Editing an antibody against a Streptomyces zinc ribbon protein

The target is a zinc ribbon domain-containing protein from Streptomyces.

Target sequence: MSGFSRTVAGAPAVFRAGCPDCRSRFVLAAAALRLVMGASDRTTFYSFSCPDCGSSVRKPAGERIVELLTHGGVRTLRLHSTV

Starting antibody Fv, numbered sequentially along each chain: VH: EVQLQESGPSLVKPSQTLSLTCSVTGDSITYRFYSWIRKFPGNKLEYMGYIDSDDFTEYHPSLKSRISITRDTSKNQYYLQLNSVTTEDTATYYCARAIIAYWGQGTSVTVSS VL: DIVLTQSPATLSVTPGDSVSLSCRASQSNSDQLHWYQQKSHESPRLLIKYASKLVSGIPSRFSGSGSGTDFTLSINSVETEDFGMYFCQQNVLDFRTFGGGTKLEIK

Predicted complex (target, then binder):
Amino acid sequence: MSGFSRTVAGAPAVFRAGCPDCRSRFVLAAAALRLVMGASDRTTFYSFSCPDCGSSVRKPAGERIVELLTHGGVRTLRLHSTV
Amino acid sequence: EVQLQESGPSLVKPSQTLSLTCSVTGDSITYRFYSWIRKFPGNKLEYMGYIDSDDFTEYHPSLKSRISITRDTSKNQYYLQLNSVTTEDTATYYCARAIIAYWGQGTSVTVSS
Amino acid sequence: DIVLTQSPATLSVTPGDSVSLSCRASQSNSDQLHWYQQKSHESPRLLIKYASKLVSGIPSRFSGSGSGTDFTLSINSVETEDFGMYFCQQNVLDFRTFGGGTKLEIK
């Protein structure tokens, strides 16, 4: 959540992020992130992979983060109802 | 510590499928993404693609129609399959953890009749 | 796509010389530029990440500089074990690319 920033309109959006595992900080293109929309806020999160160590990072996404990532063109996946 | 070792055939005939294995020791592949990269004769490097911890893949556009990267977390291995090879696929193939971190030893593959 | 152009293609030097290798990106990559060394019959080894951050275990005679589109790898007082290929790599956009490499060889 903290450390996210969006850059200039008209260019592809990039996002500043950090890895909790190896503590590196970097910039991610929108395509490197995914927004997973669940049935509720508790099941909505965003994810990316750390370019340094490869770790999967997942974080909860509230409405404001969803708006930021969606507006930035981040790929959105919608969870289907479980069968 | 962490080691990546490529294995597979060193010679493949044109039109066949190239299949390579990356065996990882010293780390679990379950929660990390891994890549395949190749180096052509003449020292040109090409990033072929990756598979992440959710089994999502992204491939080089020129390879998209004939490449497949998969994994088996129970064996701590991931795999490259390249269909319909030609002599232009002759290269040294590397597996790597993440984008910039650890590279394997590399395995030389020749595509020849 | 971002094209990385490395120059010169070959650099011939005597051990003890100080040298600079260039990597130019066709568009800004937010300093997501990394440098690798590859000696004969070895795998590539990461030297510098994020344009200027020296990787642990790499000799301090190596350094990186630059930003935006122009990046430089510097070797202060080349040693005999430094001869080989040097590649730059970027990963800002979805697809990662490498430069064509610079061969550092003995004069």
């Amino acid at each position: 959540m903290s450390g996210f920033s969006r850059t200039v309109a008209g260019a592809p959006a990039v996002f500043r992020a950090g890895c909790p595992d190896c503590r590196s900080r970097f910039v991610l293109a929108a395509a490197a992130l995914r927004l997973v929309m669940g049935a509720s806020d508790r099941t909505t999160f965003y994810s990316f992979s750390c370019p340094d160590c490869g770790s999967s990072v997942r974080k909860p996404a509230g409405e404001r983060i969803v708006e930021l990532l969606t507006h930035g063109g981040v790929r959105t996946l919608r969870l289907h109802s479980t069968v | 510590e962490v080691q990546l070792q490529e294995s597979g055939p060193s010679l493949v005939k044109p039109s066949q499928t190239l299949s390579l294995t990356c065996s990882v020791t010293g780390d679990s592949i379950t929660y990390r993404f891994y890549s395949w990269i190749r180096k052509f004769p003449g020292n040109k490097l090409e990033y072929m693609g990756y598979i992440d911890s959710d089994d999502f893949t992204e491939y080089h556009p020129s390879l998209k129609s004939r490449i497949s990267i998969t994994r088996d977390t129970s064996k701590n291995q991931y795999y490259l399959q390249l269909n319909s090879v030609t002599t232009e696929d002759t290269a040294t193939y590397y597996c790597a953890r993440a984008i910039i971190a650890y590279w394997g030893q590399g395995t030389s593959v020749t595509v020849s009749s | 796509d971002i094209v990385l152009t490395q120059s010169p293609a070959t650099l011939s030097v005597t051990p003890g010389d100080s040298v600079s290798l260039s990597c130019r990106a066709s568009q800004s990559n937010s300093d997501q530029l990394h440098w690798y060394q590859q000696k004969s019959h070895e795998s590539p080894r990461l030297l510098i990440k994020y344009a200027s951050k020296l990787v642990s275990g790499i000799p301090s005679r190596f350094s990186g500089s630059g930003s935006g589109t122009d990046f430089t790898l510097s070797i202060n007082s080349v040693e005999t074990e430094d001869f080989g290929m040097y590649f730059c790599q970027q990963n800002v956009l979805d697809f990662r690319t490498f430069g064509g490499g610079t061969k550092l060889e003995i004069k």

All structures and changes in binding here are computed, not measured.

Does heavy-chain S53A with light-chain D94E help or harm binding? Ser53 hydrogen-bonds to target Ser56, while Asp94 has no steady contact.

Prediction: It helps, and both edits are kept. Ala53 only grazes Ser56 and Glu94 finds no lasting partner, but the pose shifts. Light-chain Gln32 gains a hydrogen bond to the target's Val27 backbone, and light-chain Tyr50 stops packing against target Asp52. The new seating may explain the gain, though neither edit can take sole credit.

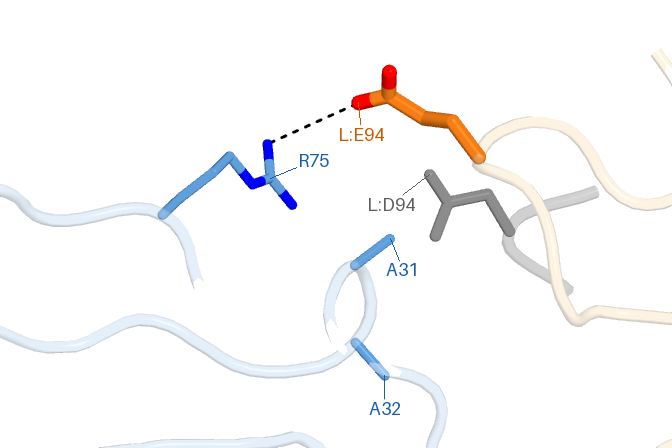
Light-chain D94E, with the old side chain gray, the new one orange, and target Ala31, Ala32 and Arg75 blue. Dashes in these pictures mark polar contacts in a single prediction; the text follows the consensus of the predictions, so the two can differ.

What is the verdict on heavy-chain D52Y? This CDR-H2 aspartate forms a salt bridge with target Arg34.

Prediction: Strongly unfavourable, with no reliable pose. Tyrosine removes the charge and adds bulk, either of which could be costly beside the arginine.

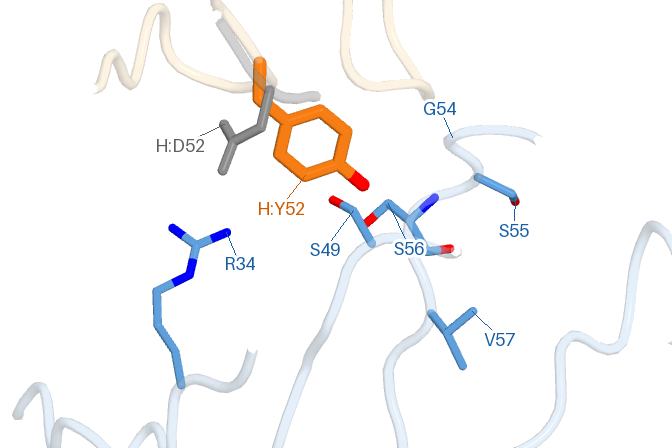
Heavy-chain D52Y overlaid on the earlier pose, near target Arg34, Ser49 and Ser56.

Should heavy-chain D54N with light-chain Y50S enhance or reduce affinity? Asp54 pairs with target Arg34 and Arg58, and Tyr50 rests against target Phe26.

Prediction: A large reduction is expected, and the complex cannot be placed with confidence. Losing a charge pairing and an aromatic contact together probably removes too much support.

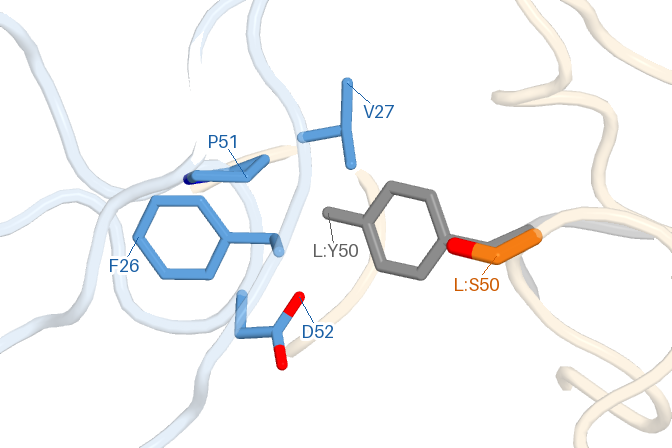
Light-chain Y50S overlaid on the earlier pose, near target Phe26 and Asp52.

Is binding increased, decreased or unchanged by heavy-chain D54Y with light-chain Y50F? The same salt bridges and aromatic contact are involved.

Prediction: Greatly decreased, again without a dependable pose. Phenylalanine preserves the ring, which casts suspicion on the lost acid, but the missing hydroxyl could matter too.

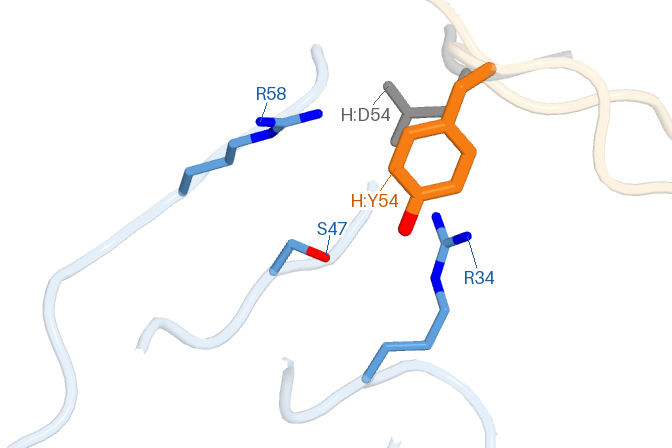
Heavy-chain D54Y overlaid on the earlier pose, near target Arg34, Ser47 and Arg58.

Which way does heavy-chain Y31K shift affinity? Tyr31, in CDR-H1, makes a backbone-to-backbone hydrogen bond with target Ser56.

Prediction: Neither way, so the edit is dropped. Lysine keeps that bond, which presumably needs no particular side chain. Heavy-chain Arg32 gains a hydrogen bond to target Ser55, while heavy-chain Ile100 loses one to target Pro51.

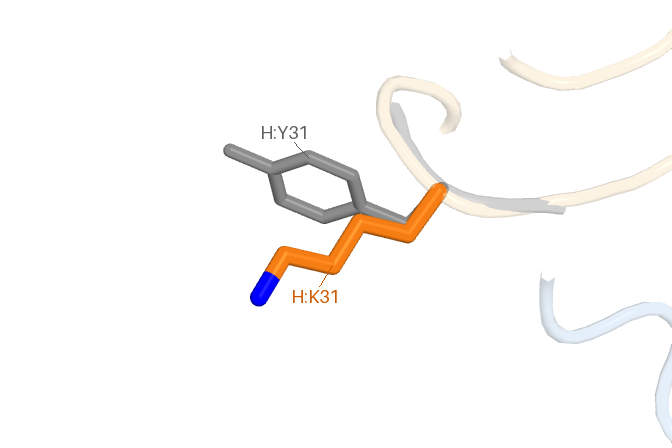
Heavy-chain Y31K, with no target residue close enough to draw.

Does heavy-chain F33D/I99L help or harm? Phe33 lies against target Ser49 and Gly54, and Ile99 against target Pro51, each also making a backbone hydrogen bond.

Prediction: It harms binding. Leu99 keeps the old contacts, while Asp33 hydrogen-bonds to Ser49 but stops packing against Gly54. Burying a charge may cost more than the new bond repays, although this step cannot separate the edits.

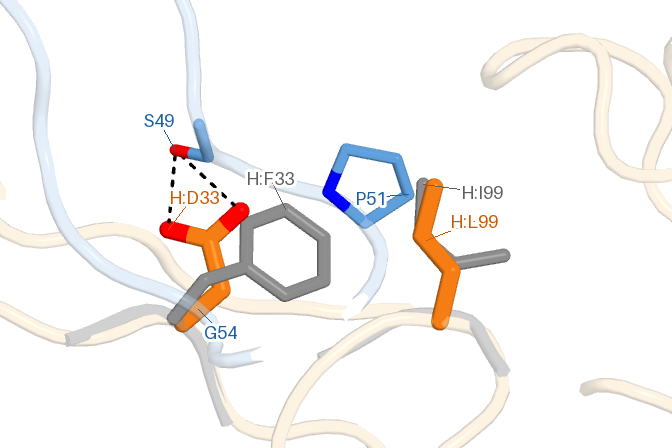
Heavy-chain F33D/I99L with target Ser49, Pro51 and Gly54.

How should we judge heavy-chain F56L with light-chain Y50F? Phe56 brushes target Arg34, and Tyr50 meets target Phe26.

Prediction: Unfavourable; binding goes down. With the pose uncertain, contacts cannot show whether the lost heavy-chain ring or light-chain hydroxyl is responsible.

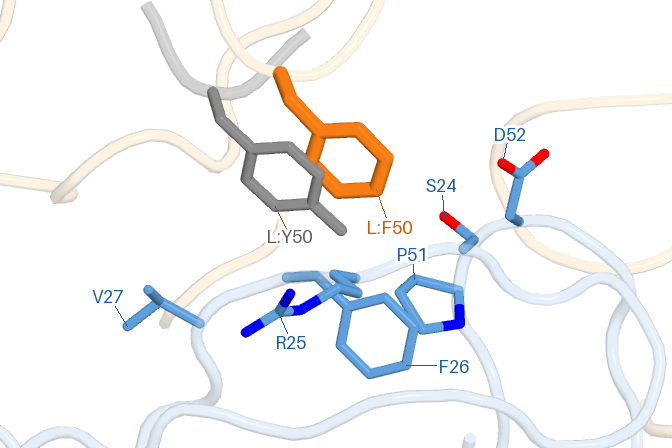
Light-chain Y50F with target Phe26, Pro51 and Asp52.

Would heavy-chain R32L with light-chain Y50K enhance or reduce affinity? Arg32 hydrogen-bonds to the target's Cys53 backbone and touches its Gly54, while Tyr50 leans on target Phe26.

Prediction: Expected to reduce it sharply, and no convincing pose emerges. Leucine's side chain cannot donate that hydrogen bond and lysine has no aromatic face, so both may contribute.

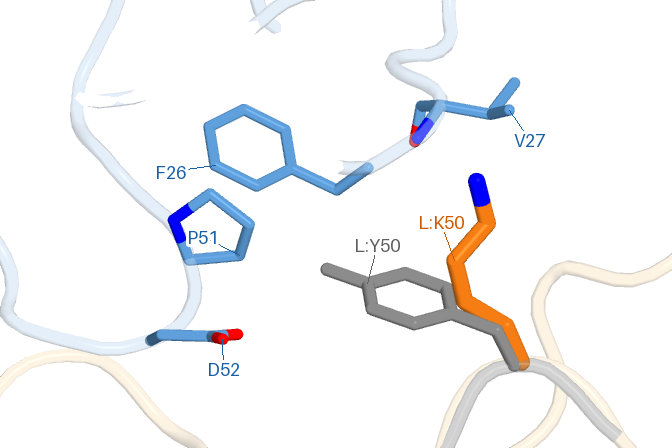
Light-chain Y50K overlaid on the earlier pose, near target Phe26 and Asp52.

Does light-chain S28R/Y50E leave binding increased, decreased or unchanged? Ser28 skims target Ala11 and Pro12, and Tyr50 sits against target Phe26.

Prediction: Decreased. Arg28 has no steady partner. Glu50 touches target Phe26 and Val27 and hydrogen-bonds to the latter's backbone, but heavy-chain Ile99 and Ile100 lose their backbone bonds to target Pro51. That loss, or repulsion from target Asp52, may outweigh the new contacts.

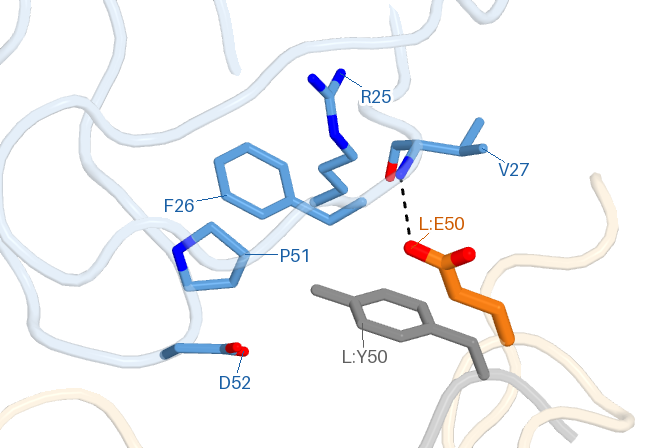
Light-chain Y50E with target Phe26, Val27, Pro51 and Asp52.

Where does heavy-chain F33V move affinity? Phe33 covers target Ser49 and Gly54.

Prediction: Affinity likely stays level, and Phe33 remains. Valine preserves the packing and the backbone bond to Gly54, suggesting the ring is dispensable.

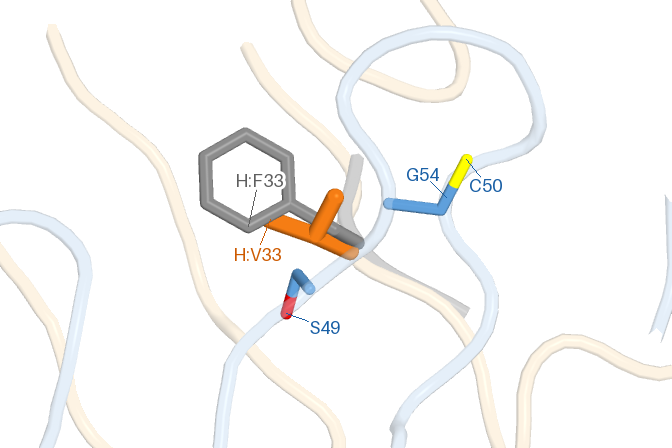
Heavy-chain F33V with target Ser49, Cys50 and Gly54.

Does heavy-chain R97M help or harm? Arg97, in CDR-H3, hydrogen-bonds to the backbone of target Cys53.

Prediction: It harms binding. Methionine hardly reaches Cys53, and the missing hydrogen bond or positive charge is a plausible cause.

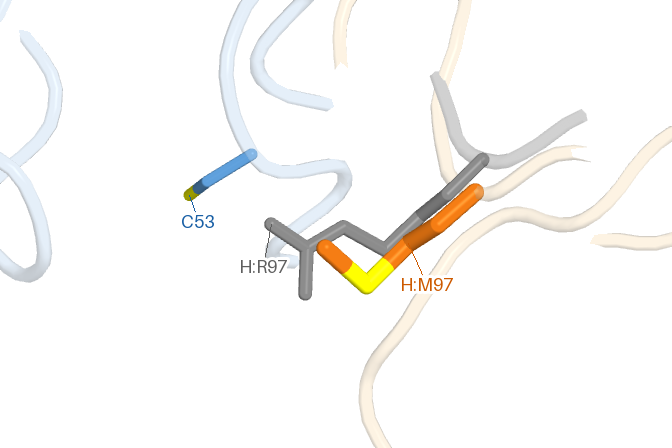
Heavy-chain R97M with target Cys53.

What verdict does heavy-chain F33L earn? Phe33 packs against target Ser49 and Gly54 and shares a backbone bond with the glycine.

Prediction: Strongly favourable, making this the best design so far. Leucine keeps those contacts, heavy-chain Arg32 gains a hydrogen bond to target Ser55, and light-chain Val92 meets target Val27. However, heavy-chain Tyr31 and Arg97 lose their hydrogen bonds, and heavy-chain Glu58 loses a salt bridge to target Arg75. Leucine may fit more snugly than phenylalanine or valine, but the contacts alone do not explain so large a gain.

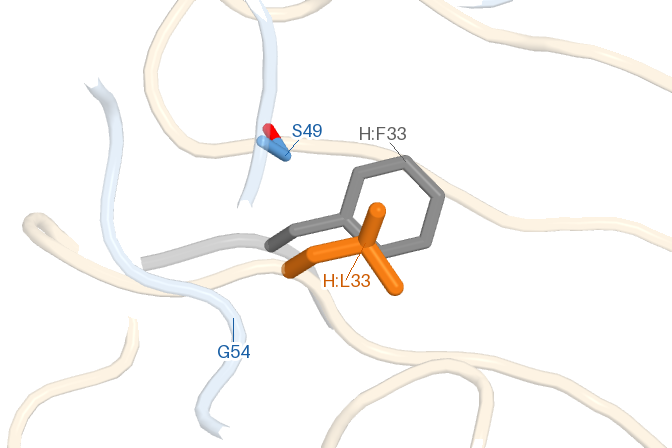
Heavy-chain F33L with target Ser49 and Gly54.

Is heavy-chain Y34W/I99Y likely to enhance or reduce affinity? Tyr34 has no steady target contact, while Ile99 holds target Pro51 through packing and a backbone bond.

Prediction: Expected to do neither, so both edits are dropped. Trp34 stays unengaged and Tyr99 retains the Pro51 contacts. Heavy-chain Tyr31 and Arg97 regain hydrogen bonds, perhaps offsetting contacts lost by heavy-chain Leu33 and Ile100 and light-chain Val92.

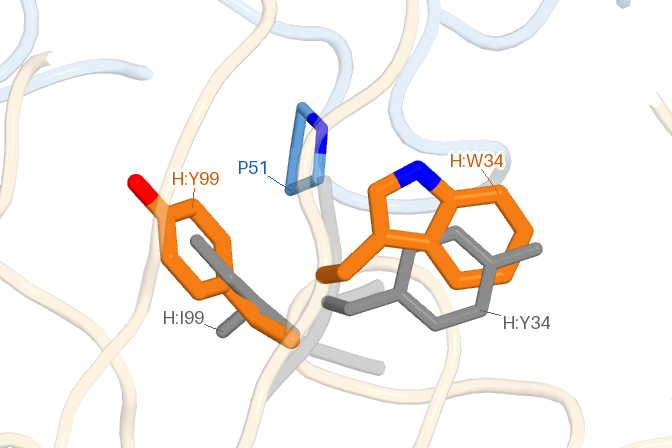
Heavy-chain Y34W/I99Y with target Pro51.

How would you classify the effect of heavy-chain L33I/F56A? Leu33 contacts target Ser49 and Gly54, and Phe56 now lies against target Arg34 and Leu77.

Prediction: Binding is greatly decreased. Ile33 keeps the local contacts, but Ala56 only grazes Arg34, and the links to target Ser55 and Val27 that came with Leu33 disappear. Both the missing ring and isoleucine's different branching could be responsible.

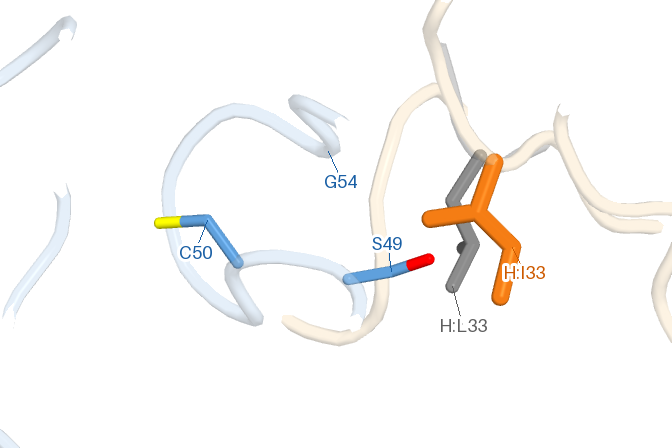
Heavy-chain L33I with target Ser49, Cys50 and Gly54.

In which direction does heavy-chain L33Y/D54E take affinity? Leu33 sits over target Ser49 and Gly54, while Asp54 bridges target Arg34 and Arg58.

Prediction: Steeply downward. Tyr33 makes the same contacts, and Glu54 pairs only with Arg58. A bulky ring may undo leucine's advantage, and the longer acid may fit less well between the arginines.

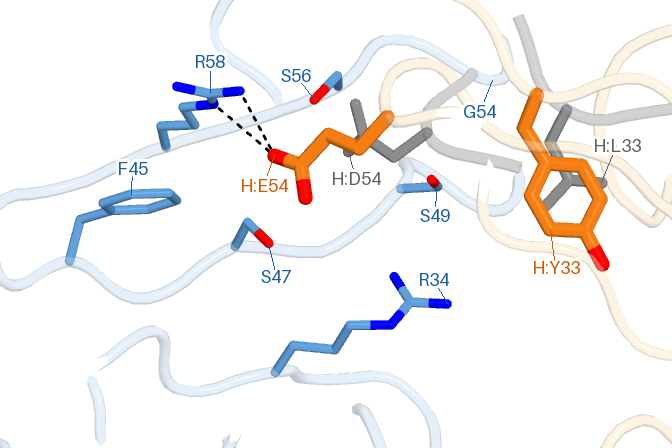
Heavy-chain L33Y/D54E with target Arg34, Ser49, Gly54 and Arg58.

Does light-chain V92I/R96Y help or harm? In CDR-L3, Val92 rests on target Val27, and Arg96 just reaches target Ala32.

Prediction: It helps, and both edits join the best design so far. Ile92 spreads across target Val27, Leu28 and Ala29, while Tyr96 has no steady contact. Wider hydrophobic packing could contribute, as could removing a positive charge near an arginine-rich surface.

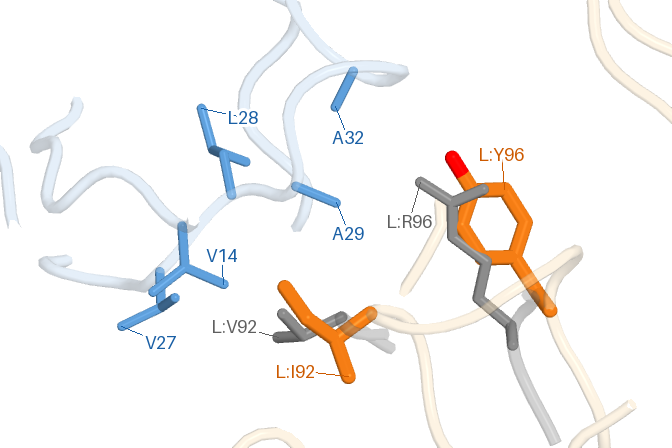
Light-chain V92I/R96Y with target Val27, Leu28, Ala29 and Ala32.

What is the verdict on light-chain I92V? It shortens the side chain lying across target Val27, Leu28 and Ala29.

Prediction: Neutral; binding is flat, and Ile92 stays. Valine only brushes target Val14, Val27 and Ala29, while light-chain Gln32 picks up target Phe26. This suggests the previous step owes more to R96Y than to isoleucine's extra packing.

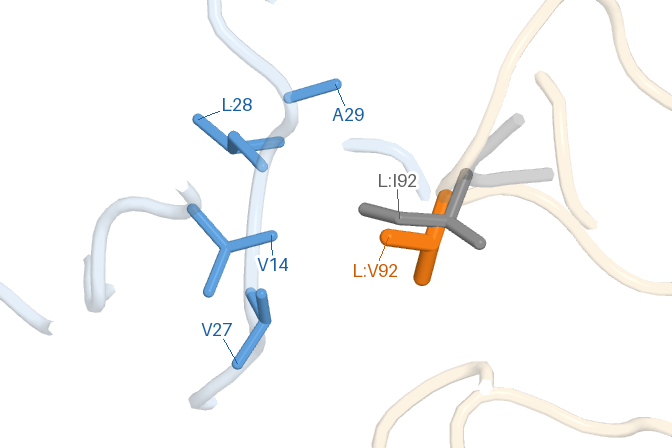
Light-chain I92V with target Val14, Val27, Leu28 and Ala29.

Should heavy-chain I99Y alone enhance or reduce affinity? Ile99 packs against target Pro51 and bonds to its backbone.

Prediction: Expected to reduce it. Tyr99 keeps both interactions, and heavy-chain Phe56 and Ile100 add packing against target Arg75 and Asp52 respectively, so the contacts do not explain the drop. The earlier neutral step included heavy-chain Y34W and a different CDR-L3, so context may matter.

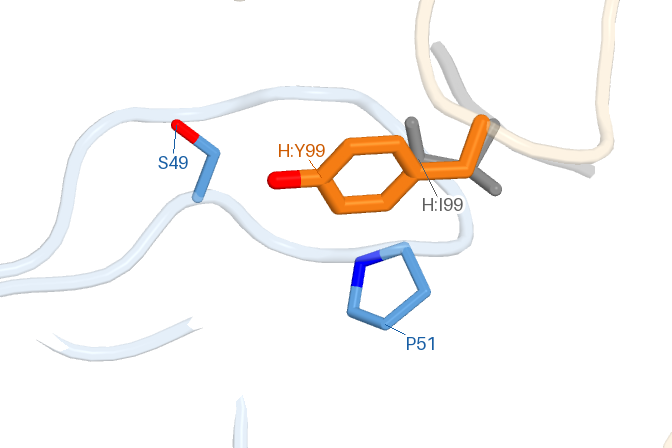
Heavy-chain I99Y with target Ser49 and Pro51.

The best design overall carries heavy-chain F33L/S53A and light-chain V92I/D94E/R96Y. It is predicted to bind far better than the start, with moderate confidence in the modelled interface.

Final sequence: VH: EVQLQESGPSLVKPSQTLSLTCSVTGDSITYRLYSWIRKFPGNKLEYMGYIDADDFTEYHPSLKSRISITRDTSKNQYYLQLNSVTTEDTATYYCARAIIAYWGQGTSVTVSS VL: DIVLTQSPATLSVTPGDSVSLSCRASQSNSDQLHWYQQKSHESPRLLIKYASKLVSGIPSRFSGSGSGTDFTLSINSVETEDFGMYFCQQNILEFYTFGGGTKLEIK

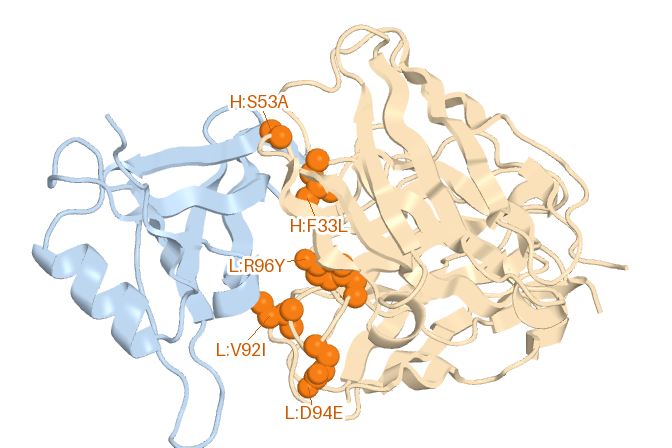
The final complex, with the target pale blue, the binder pale orange and changed side chains as orange spheres.

The predictions favor a binder that grips the target's Pro51 to Gly54 backbone through heavy-chain Arg32, Leu33, Ile99 and Ile100. Leucine at heavy-chain 33 is the clearest single gain, and isoleucine is safer than tyrosine at 99. They also favor keeping heavy-chain Arg97, and meeting the target's Arg34 and Arg58 with an acidic CDR-H2: heavy-chain Asp54 and Glu58 supply the final salt bridges, with the Phe56 ring alongside.

On the light chain, they favor Tyr50 against target Phe26 and Asp52, with light-chain Lys49 pairing with that acid. Either valine or isoleucine serves at light-chain 92, and tyrosine appears preferable to arginine at 96. Replacing heavy-chain Asp52, Asp54 or Phe56, or light-chain Tyr50, is best avoided. Every such step lowers predicted binding, although among these only heavy-chain Asp52 is tested alone.